Q: The target is Carrier domain-containing protein, or possibly one domain of it, with this sequence: MALTPHAAGRHRVRERRSATMSTAEEISTLLVANFGTDPLAIAPEVSLRHLRLDSLALEELRLIIEDRMGVDLDDVQLSSRDTVGRLVDLVHRKAAA

The starting nanobody, numbered sequentially along its chain, is: QVQLVESGGGLVQAGGSLRLSCAASGSIFSILIMGWYRQAPGKERELVAAILGNGGTNYADSVKGRFTISRDNAKNTVYLQMNSLKPEDTAVYYCNFLVKQSPGPGRGISYYWGKGTPVTVSS

Folding the sequences together gives this model.
């Protein structure tokens, strides 16, 4: 990882769409906006490792999801082997709680 | 608003040591991640080390065993102890913090960067 998403001048998208966006749409938006992920590479079966998220990026992702989506992921340890789909399911369940 | 100030850079002989510091001031509720990056002339900025709120650390392979990151939460300060320095460690070193400025959810977190502190390792 040569640069953090913040160093690349990432724009933080306002929650104009938060009331109607699915968990999957929100997470995809965060991945693109904060990590520069190619939106065409995001699919439920794709691992976070394939999206080139190392251990630091995974912790950043967890913290950003908590802040933007108002969920508590304190007991969650994301793994590079997790798929986007499993991440979405996990976050969806935490948001419903 | 938050300001980060690095110190401790300079010129050192190969095999020597330096300790970098970075202190944050301003509107801070908590600091979630503290990190050090470096950029050599003509190269892209690269991660050197990061320390998480839970104490976990992450190091670039090129510095493992030689550099140690630590934090002092009471002072909102991160340190980088750099031992066994090599000429290829020559770069401008930047601190980068992920800061939560208020307790509420939403747009309460942002990245902040220091101005950088130059390190030159001569052989």
């Amino acid at each position: 990882m040569a640069l953090t998403p913040h160093a690349a001048g990432r724009h933080r998208v306002r929650e104009r769409r938060s009331a109607t966006m699915s968990t999957a749409e929100e997470i995809s938006t965060l991945l693109v906006a904060n990590f520069g992920t190619d939106p065409l590479a995001i699919a439920p079966e794709v691992s976070l490792r394939h999206l080139r998220l190392d251990s630091l990026a995974l912790e950043e992702l967890r913290l950003i999801i908590e802040d933007r989506m108002g969920v508590d992921l304190d007991d969650v340890q994301l793994s590079s082997r997790d798929t986007v789909g499993r991440l979405v399911d996990l976050v969806h369940r935490k948001a419903a709680a | 608003q938050v300001q980060l100030v690095e110190s401790g850079g300079g010129l050192v002989q190969a095999g020597g040591s330096l300790r970098l510091s970075c202190a944050a001031s301003g509107s801070i509720f908590s600091i979630l991640i503290m990190g050090w990056y470096r950029q050599a002339p003509g190269k892209e900025r690269e991660l050197v080390a990061a320390i998480l709120g839970n104490g976990g650390t992450n190091y670039a392979d090129s510095v493992k065993g030689r550099f140690t990151i630590s934090r002092d939460n009471a002072k909102n300060t991160v340190y980088l102890q750099m031992n066994s320095l090599k000429p290829e460690d020559t770069a401008v070193y930047y601190c980068n913090f992920l800061v939560k400025q208020s307790p509420g959810p939403g747009r309460g977190i942002s990245y902040y960067w220091g101005k950088g502190t130059p390190v030159t390792v001569s052989s």

A: All structures and outcomes here come from prediction, so any effect on binding is at best a reasonable guess, with no measurement behind it.

Q: The first design changes the nanobody with Ile33Arg and Tyr112Phe. How does it fare?

A: It ranks far lower than the starting nanobody, which remains the template, the best design so far. Ile33, in the CDR1 loop, rests against the target's Leu56, Glu60 and Leu63, while Tyr112 in CDR3 has no lasting contact. After the changes, the prediction cannot place the binder reliably. A long, charged arginine probably suits those leucines poorly, even with a glutamate nearby, though the two changes are not tested apart.

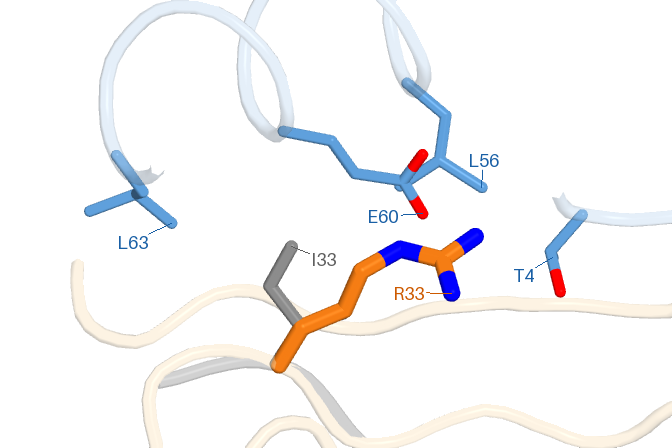
Ile33Arg is overlaid on the template's pose by target Leu56, Glu60 and Leu63, with the old side chain gray, the new one orange and the target's residues blue. Only one of the repeated predictions is pictured each time, with dashes for its possible hydrogen bonds; only those that persist from model to model count as bonds in the text.

Q: What about Gln101Leu and Pro105Leu, both in CDR3?

A: This pair is predicted to bind better and becomes the template. Pro105 only grazes the target's Asp67 and Gly70, whereas Leu105 lies against its Gly70, Val71 and Asp72. Position 101 makes no steady contact with either side chain. The added nonpolar contact at 105 is the likelier explanation, but an indirect effect of Leu101 is possible.

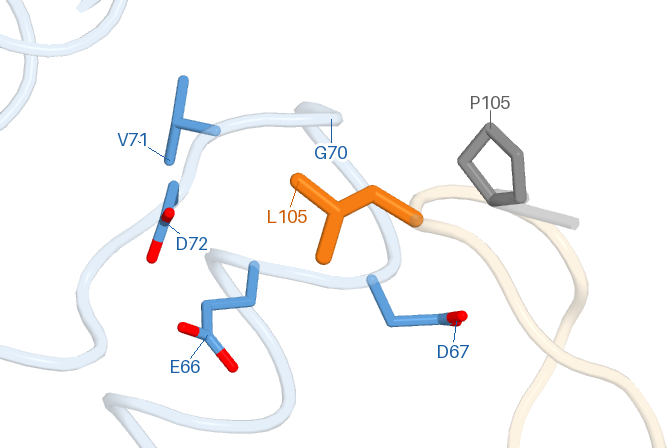
Pro105Leu is shown with target Asp67, Gly70, Val71 and Asp72.

Q: What do Leu98Asn and Gly106Arg do in the same loop?

A: They are expected to hurt badly, leaving no trustworthy pose, so the template stays. Leu98 sits against the target's Leu63, and a polar asparagine would be a poorer partner for it. Gly106 just brushes the target's Glu66 and Asp67. Arginine might seem suited to those acids, but it also adds bulk and restricts a flexible backbone. Either change could be responsible.

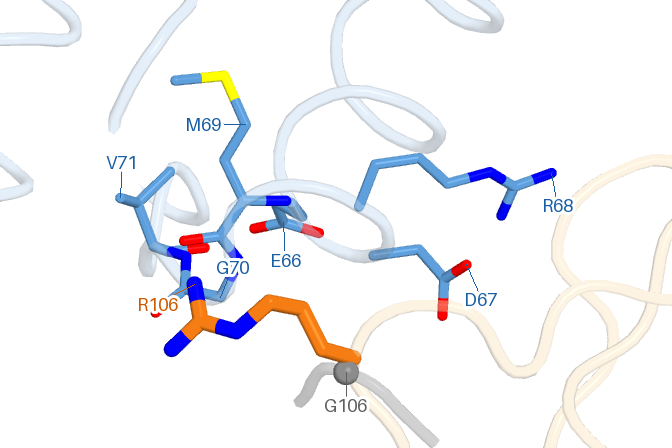
Gly106Arg is laid onto the template's pose near target Glu66, Asp67 and Arg68.

Q: And if Gly106Arg comes with Ile33Leu and Leu105Lys?

A: That design is far inferior by the score, with no dependable placement. Leucine keeps position 33 nonpolar but alters the shape presented to the target's Leu56, Glu60 and Leu63. Lysine puts a charge where Leu105 meets the target's Gly70, Val71 and Asp72. Both designs containing Arg106 fare badly, which casts suspicion on it without isolating it.

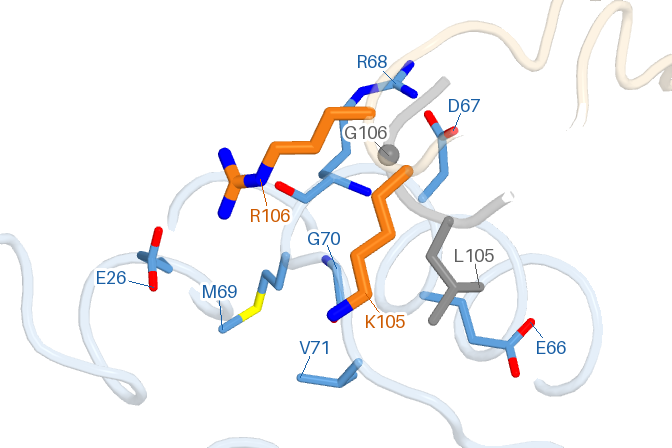
Leu105Lys and Gly106Arg are overlaid on the template's pose beside target Glu66, Asp67, Gly70 and Val71.

Q: How does Gly108Glu do by itself?

A: It ranks lower and is not kept. This CDR3 position hydrogen-bonds through its backbone to the target's Asp67 both before and after, so the contacts do not explain the drop. Plausibly the new negative charge is unwelcome near that aspartate.

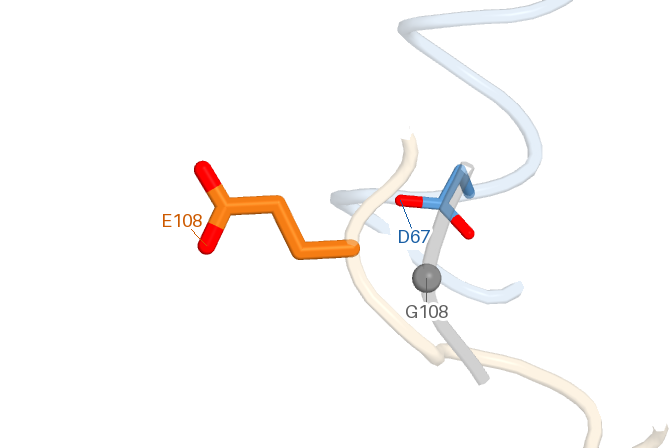
Gly108Glu is shown next to target Asp67.

Q: What comes of Ala50Val and Leu52Phe in CDR2, together with Leu105Asp?

A: The combination is computed to be very unfavorable, and the binding pose becomes uncertain. In the template, Ala50 touches the target's Leu56 and Leu52 touches its Glu59, so larger side chains may crowd the interface. Asp105 would also replace a nonpolar contact with an acid close to the target's Asp72. The blame cannot be divided among them.

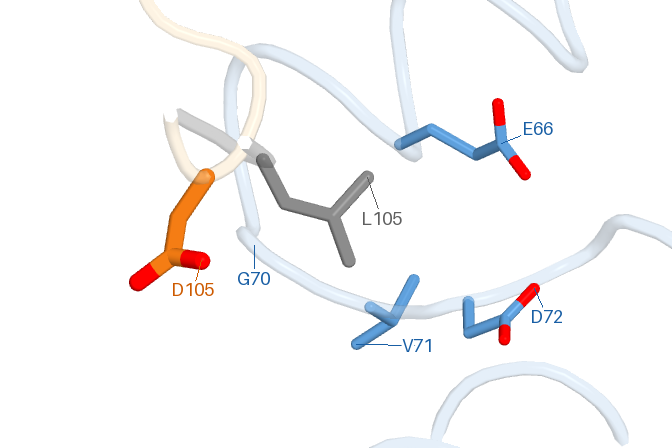
Leu105Asp is placed on the template's pose with target Glu66, Gly70, Val71 and Asp72.

Q: What is the effect of Ile109Val in CDR3?

A: Predicted binding is much worse, so this template keeps its isoleucine. Ile109 lies against the target's Leu63, Ile64 and Asp67, with a backbone hydrogen bond to Asp67. Valine, one carbon shorter, still touches Asp67 but loses the two hydrophobic partners, and its backbone bonds to the target's Arg68 instead. The pose moves, and the binder's Lys100 gains a salt bridge to Asp67. In this setting, the bridge apparently cannot make up for the lost packing.

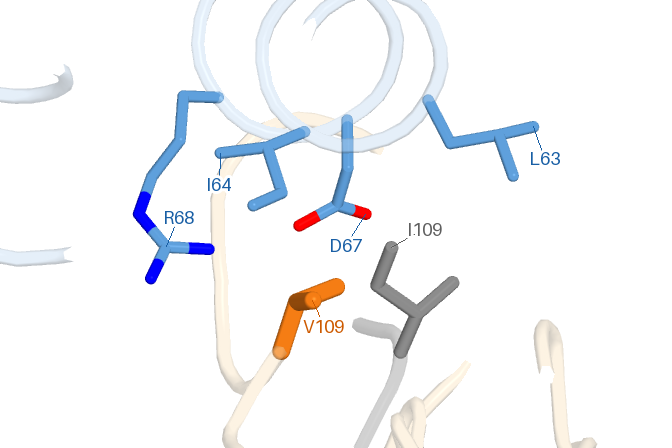
Ile109Val is shown among target Leu63, Ile64, Asp67 and Arg68.

Q: How about Gly53Ala, Leu105Pro and Tyr111Asp?

A: The design falls far below the template in rank, and no convincing complex emerges. Gly53 in CDR2 has no regular contact, and restoring Pro105 removes the leucine that meets the target's Gly70, Val71 and Asp72. Tyr111 in CDR3 hydrogen-bonds to the target's Glu60, which an aspartate would tend to repel. That is a likely contributor, though it is not tested alone.

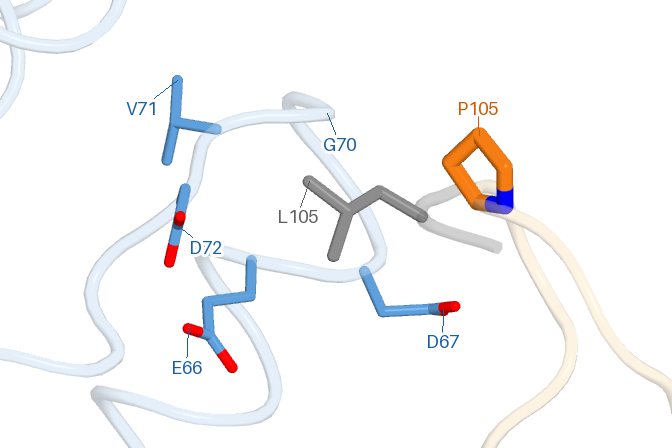
Leu105Pro is shown near target Asp67, Gly70, Val71 and Asp72.

Q: What does Ile33Tyr do alone?

A: It is expected to hurt a great deal. Isoleucine's contacts with the target's Leu56, Glu60 and Leu63 give way to an unreliable pose. Here the effect belongs to position 33, and the likely reason is that a large aromatic ring does not fit where a compact, branched side chain does.

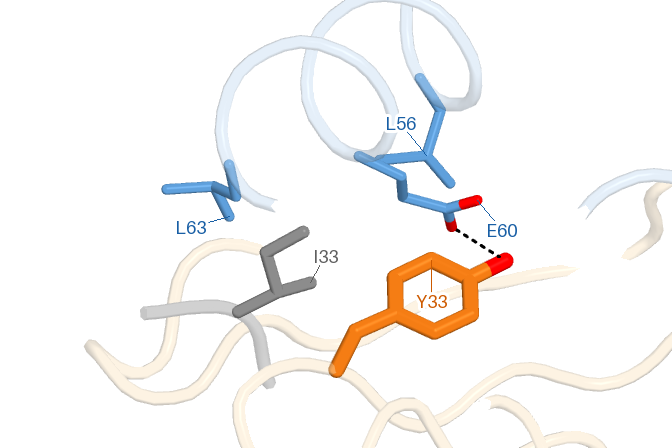
Ile33Tyr is shown with target Leu56, Glu60 and Leu63.

Q: And Tyr111His?

A: By the score it is far inferior, with no settled position on the target. Histidine can form hydrogen bonds, but it is shorter and more polar than tyrosine. It may fail to reproduce the bond to the target's Glu60 while offering little nonpolar surface in return.

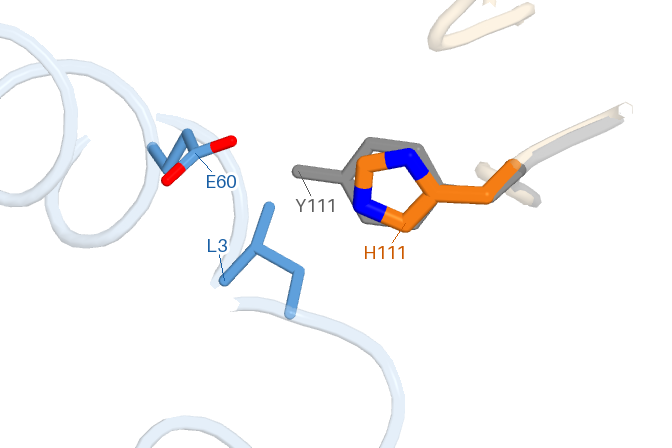
Tyr111His is overlaid on the template's pose with target Leu3 and Glu60.

Q: What happens with Gly53Ser, Gly104Ser and Leu105Pro?

A: They are predicted to bind worse and are dropped. The binder's positions 53 and 104 have no steady contact before or after. Pro105 gives up the leucine's contacts with the target's Gly70, Val71 and Asp72. This fits the idea that Leu105 is useful in this pose, although the serines could also affect loop shape.

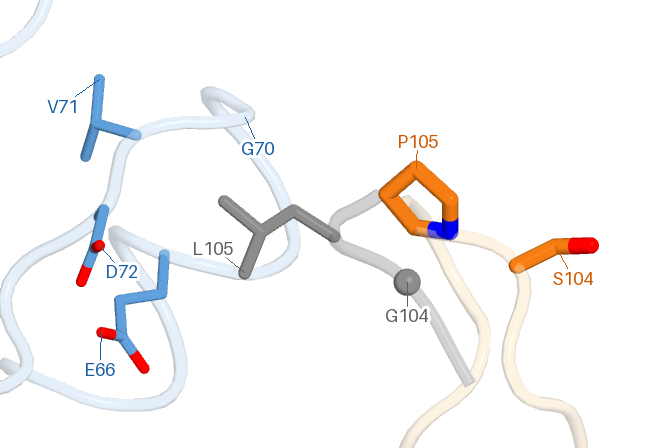
Leu105Pro and Gly104Ser are shown by target Glu66, Gly70, Val71 and Asp72.

Q: How does Tyr111Ile fare?

A: It ranks far higher and becomes the template. The hydrogen bond to the target's Glu60 goes, and isoleucine nestles against Asn34, Phe35, Glu60 and Ile64. This site seems to reward nonpolar packing more than that bond.

The pose also shifts. The binder's Ile33 reaches the target's Glu59, and framework Tyr37 touches and hydrogen-bonds to the target's Asp54. Meanwhile the binder's Asn58 leaves the target's Leu56, and Leu105 leaves Gly70 and Val71. The gain may therefore reflect the whole rearrangement.

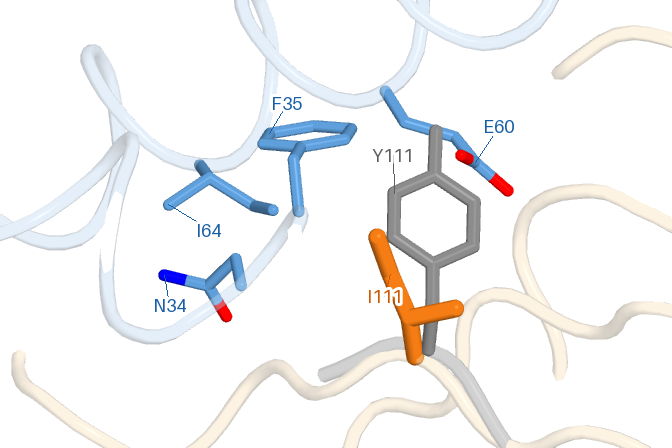
Tyr111Ile is shown with target Asn34, Phe35, Glu60 and Ile64, with the old binder laid onto the new pose.

Q: On that template, what do Gly104Glu, Leu105Pro and Ile109Val do?

A: Together they are computed to be favorable, and all are carried forward. Ile109 in this pose rests only on the target's Asp67, whereas Val109 also meets Ile64 and makes a backbone hydrogen bond to Asp67. Position 105 now merely skims Asp67 as either leucine or proline, so there is little to lose. Gly104's faint contact with Asp67 disappears with glutamate.

Valine offers the most visible explanation, but it is not isolated. The same change hurts greatly on the Tyr111 template, which suggests that its value depends on the pose and the surrounding residues.

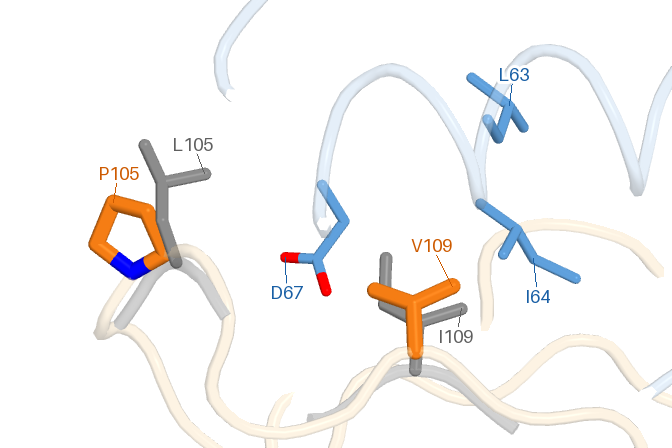
Ile109Val and Leu105Pro are shown with target Leu63, Ile64 and Asp67.

Q: What about Ile111Leu?

A: Leucine is inferior by the score, so Ile111 stays. It still touches the target's Asn34, Phe35 and Glu60 and adds a backbone hydrogen bond to Asn34, but it loses Ile64. The binder's Ile33 also loses the target's Glu59. Elsewhere, the binder's Glu44 meets the target's Arg52, its Asn96 hydrogen-bonds to Glu60, and its Trp113 bonds to the backbone of Asn34. Those gains do not compensate, perhaps because isoleucine's branching fills the space beside Ile64 better.

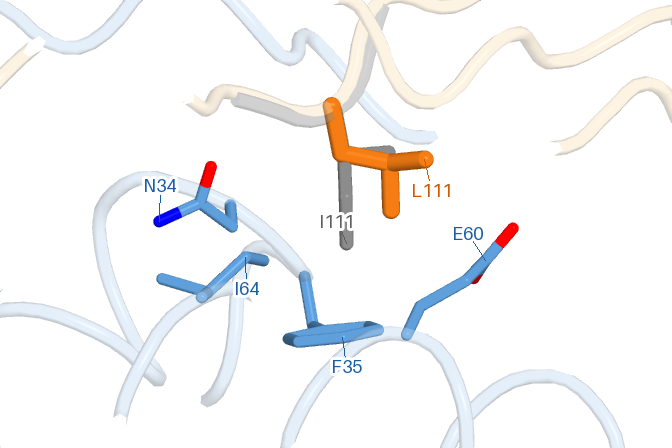
Ile111Leu is shown among target Asn34, Phe35, Glu60 and Ile64, with the old binder overlaid on the new pose.

Q: What does Gly108Ser do?

A: It ranks about level with the template and is not adopted. Gly108 now has only glancing contact with the target's Asp67, while serine hydrogen-bonds to it through both backbone and side chain. The binder's Leu47 also gains contact with the target's Asp54. The contacts do not explain the lack of benefit, though exposed hydrogen bonds often add little because they replace bonds to water.

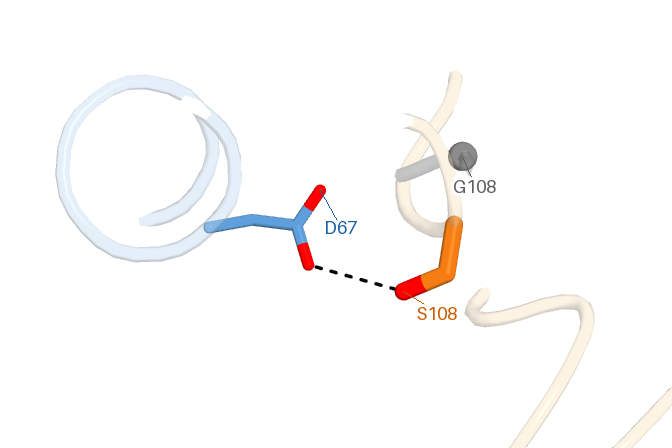
Gly108Ser is shown beside target Asp67.

Q: How do Leu98Gln, Val109Ile and Ser110Glu fare in CDR3?

A: They are predicted to bind far worse, with no credible pose. Leu98 lies against the target's Glu60, Leu63 and Ile64, so glutamine puts a polar group into a largely nonpolar patch. Ile109 adds bulk where valine meets the target's Ile64 and Asp67, and Glu110 adds charge where serine grazes its Asn34. Both designs with a polar residue at 98 rank far lower, but each carries other changes.

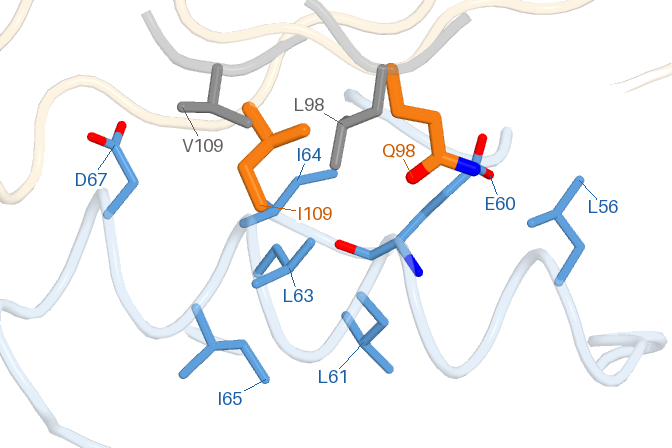
Val109Ile and Leu98Gln are laid onto the template's pose near target Glu60, Leu63, Ile64 and Asp67.

Q: And Leu32Phe with Glu104Asn?

A: The pair is expected to hurt, and the template is unchanged. Position 32 in CDR1 contacts the target's Leu63 as either leucine or phenylalanine, and Asn104 makes only a faint contact with Asp67 where glutamate has no steady one. The contacts leave the decline unexplained.

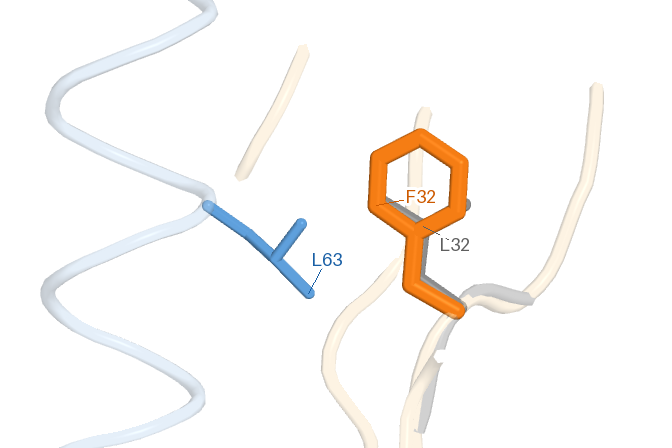
Leu32Phe is shown against target Leu63.

Q: Which design is best overall?

A: The one carrying Gln101Leu, Gly104Glu, Ile109Val and Tyr111Ile, with position 105 back at proline. It ranks far higher than the start and has a confidently predicted interface. Its sequence is: QVQLVESGGGLVQAGGSLRLSCAASGSIFSILIMGWYRQAPGKERELVAAILGNGGTNYADSVKGRFTISRDNAKNTVYLQMNSLKPEDTAVYYCNFLVKLSPEPGRGVSIYWGKGTPVTVSS

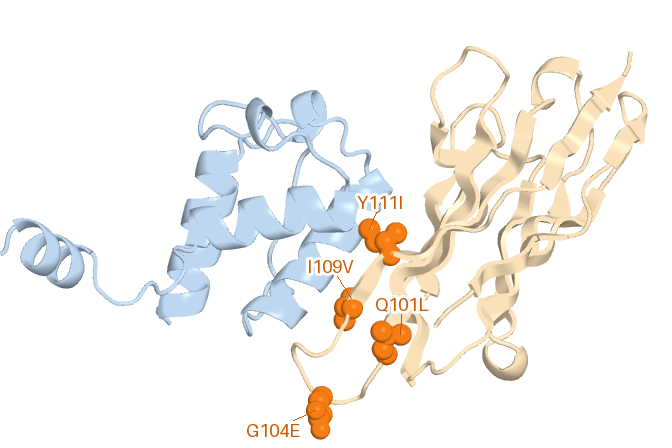
The whole final complex is shown with the target pale blue, the binder pale orange and the side chains that differ from the start as orange spheres.

Q: What does this target want from a binder?

A: The predictions favor compact nonpolar side chains against the target's helical surface at Phe35, Leu56, Leu63 and Ile64. The binder's Leu32, Ile33 and Leu98 cover Leu63, while Ile33, Leu47 and Ala50 meet Leu56. Ile111 reaches Phe35 and joins Leu98 and Val109 against Ile64. Isoleucine is the best residue tried at 111, and valine at 109 is favored only in the designs that have it.

Polar contacts border this patch. The binder's Tyr37 hydrogen-bonds to the target's Asp54, Glu44 forms a salt bridge with Arg52, and Lys100 forms one with Asp67, which also bonds to the backbones of Gly106 and Val109.

The predictions disfavor tyrosine at 33, histidine at 111 and glutamate at 108. Less certainly, since they appear only alongside other changes, arginine at 33 or 106, polar residues at 98 and larger side chains at 50 and 52 are also best avoided. Extra hydrogen bonds alone do not reliably raise the rank, and a close nonpolar fit appears to matter more.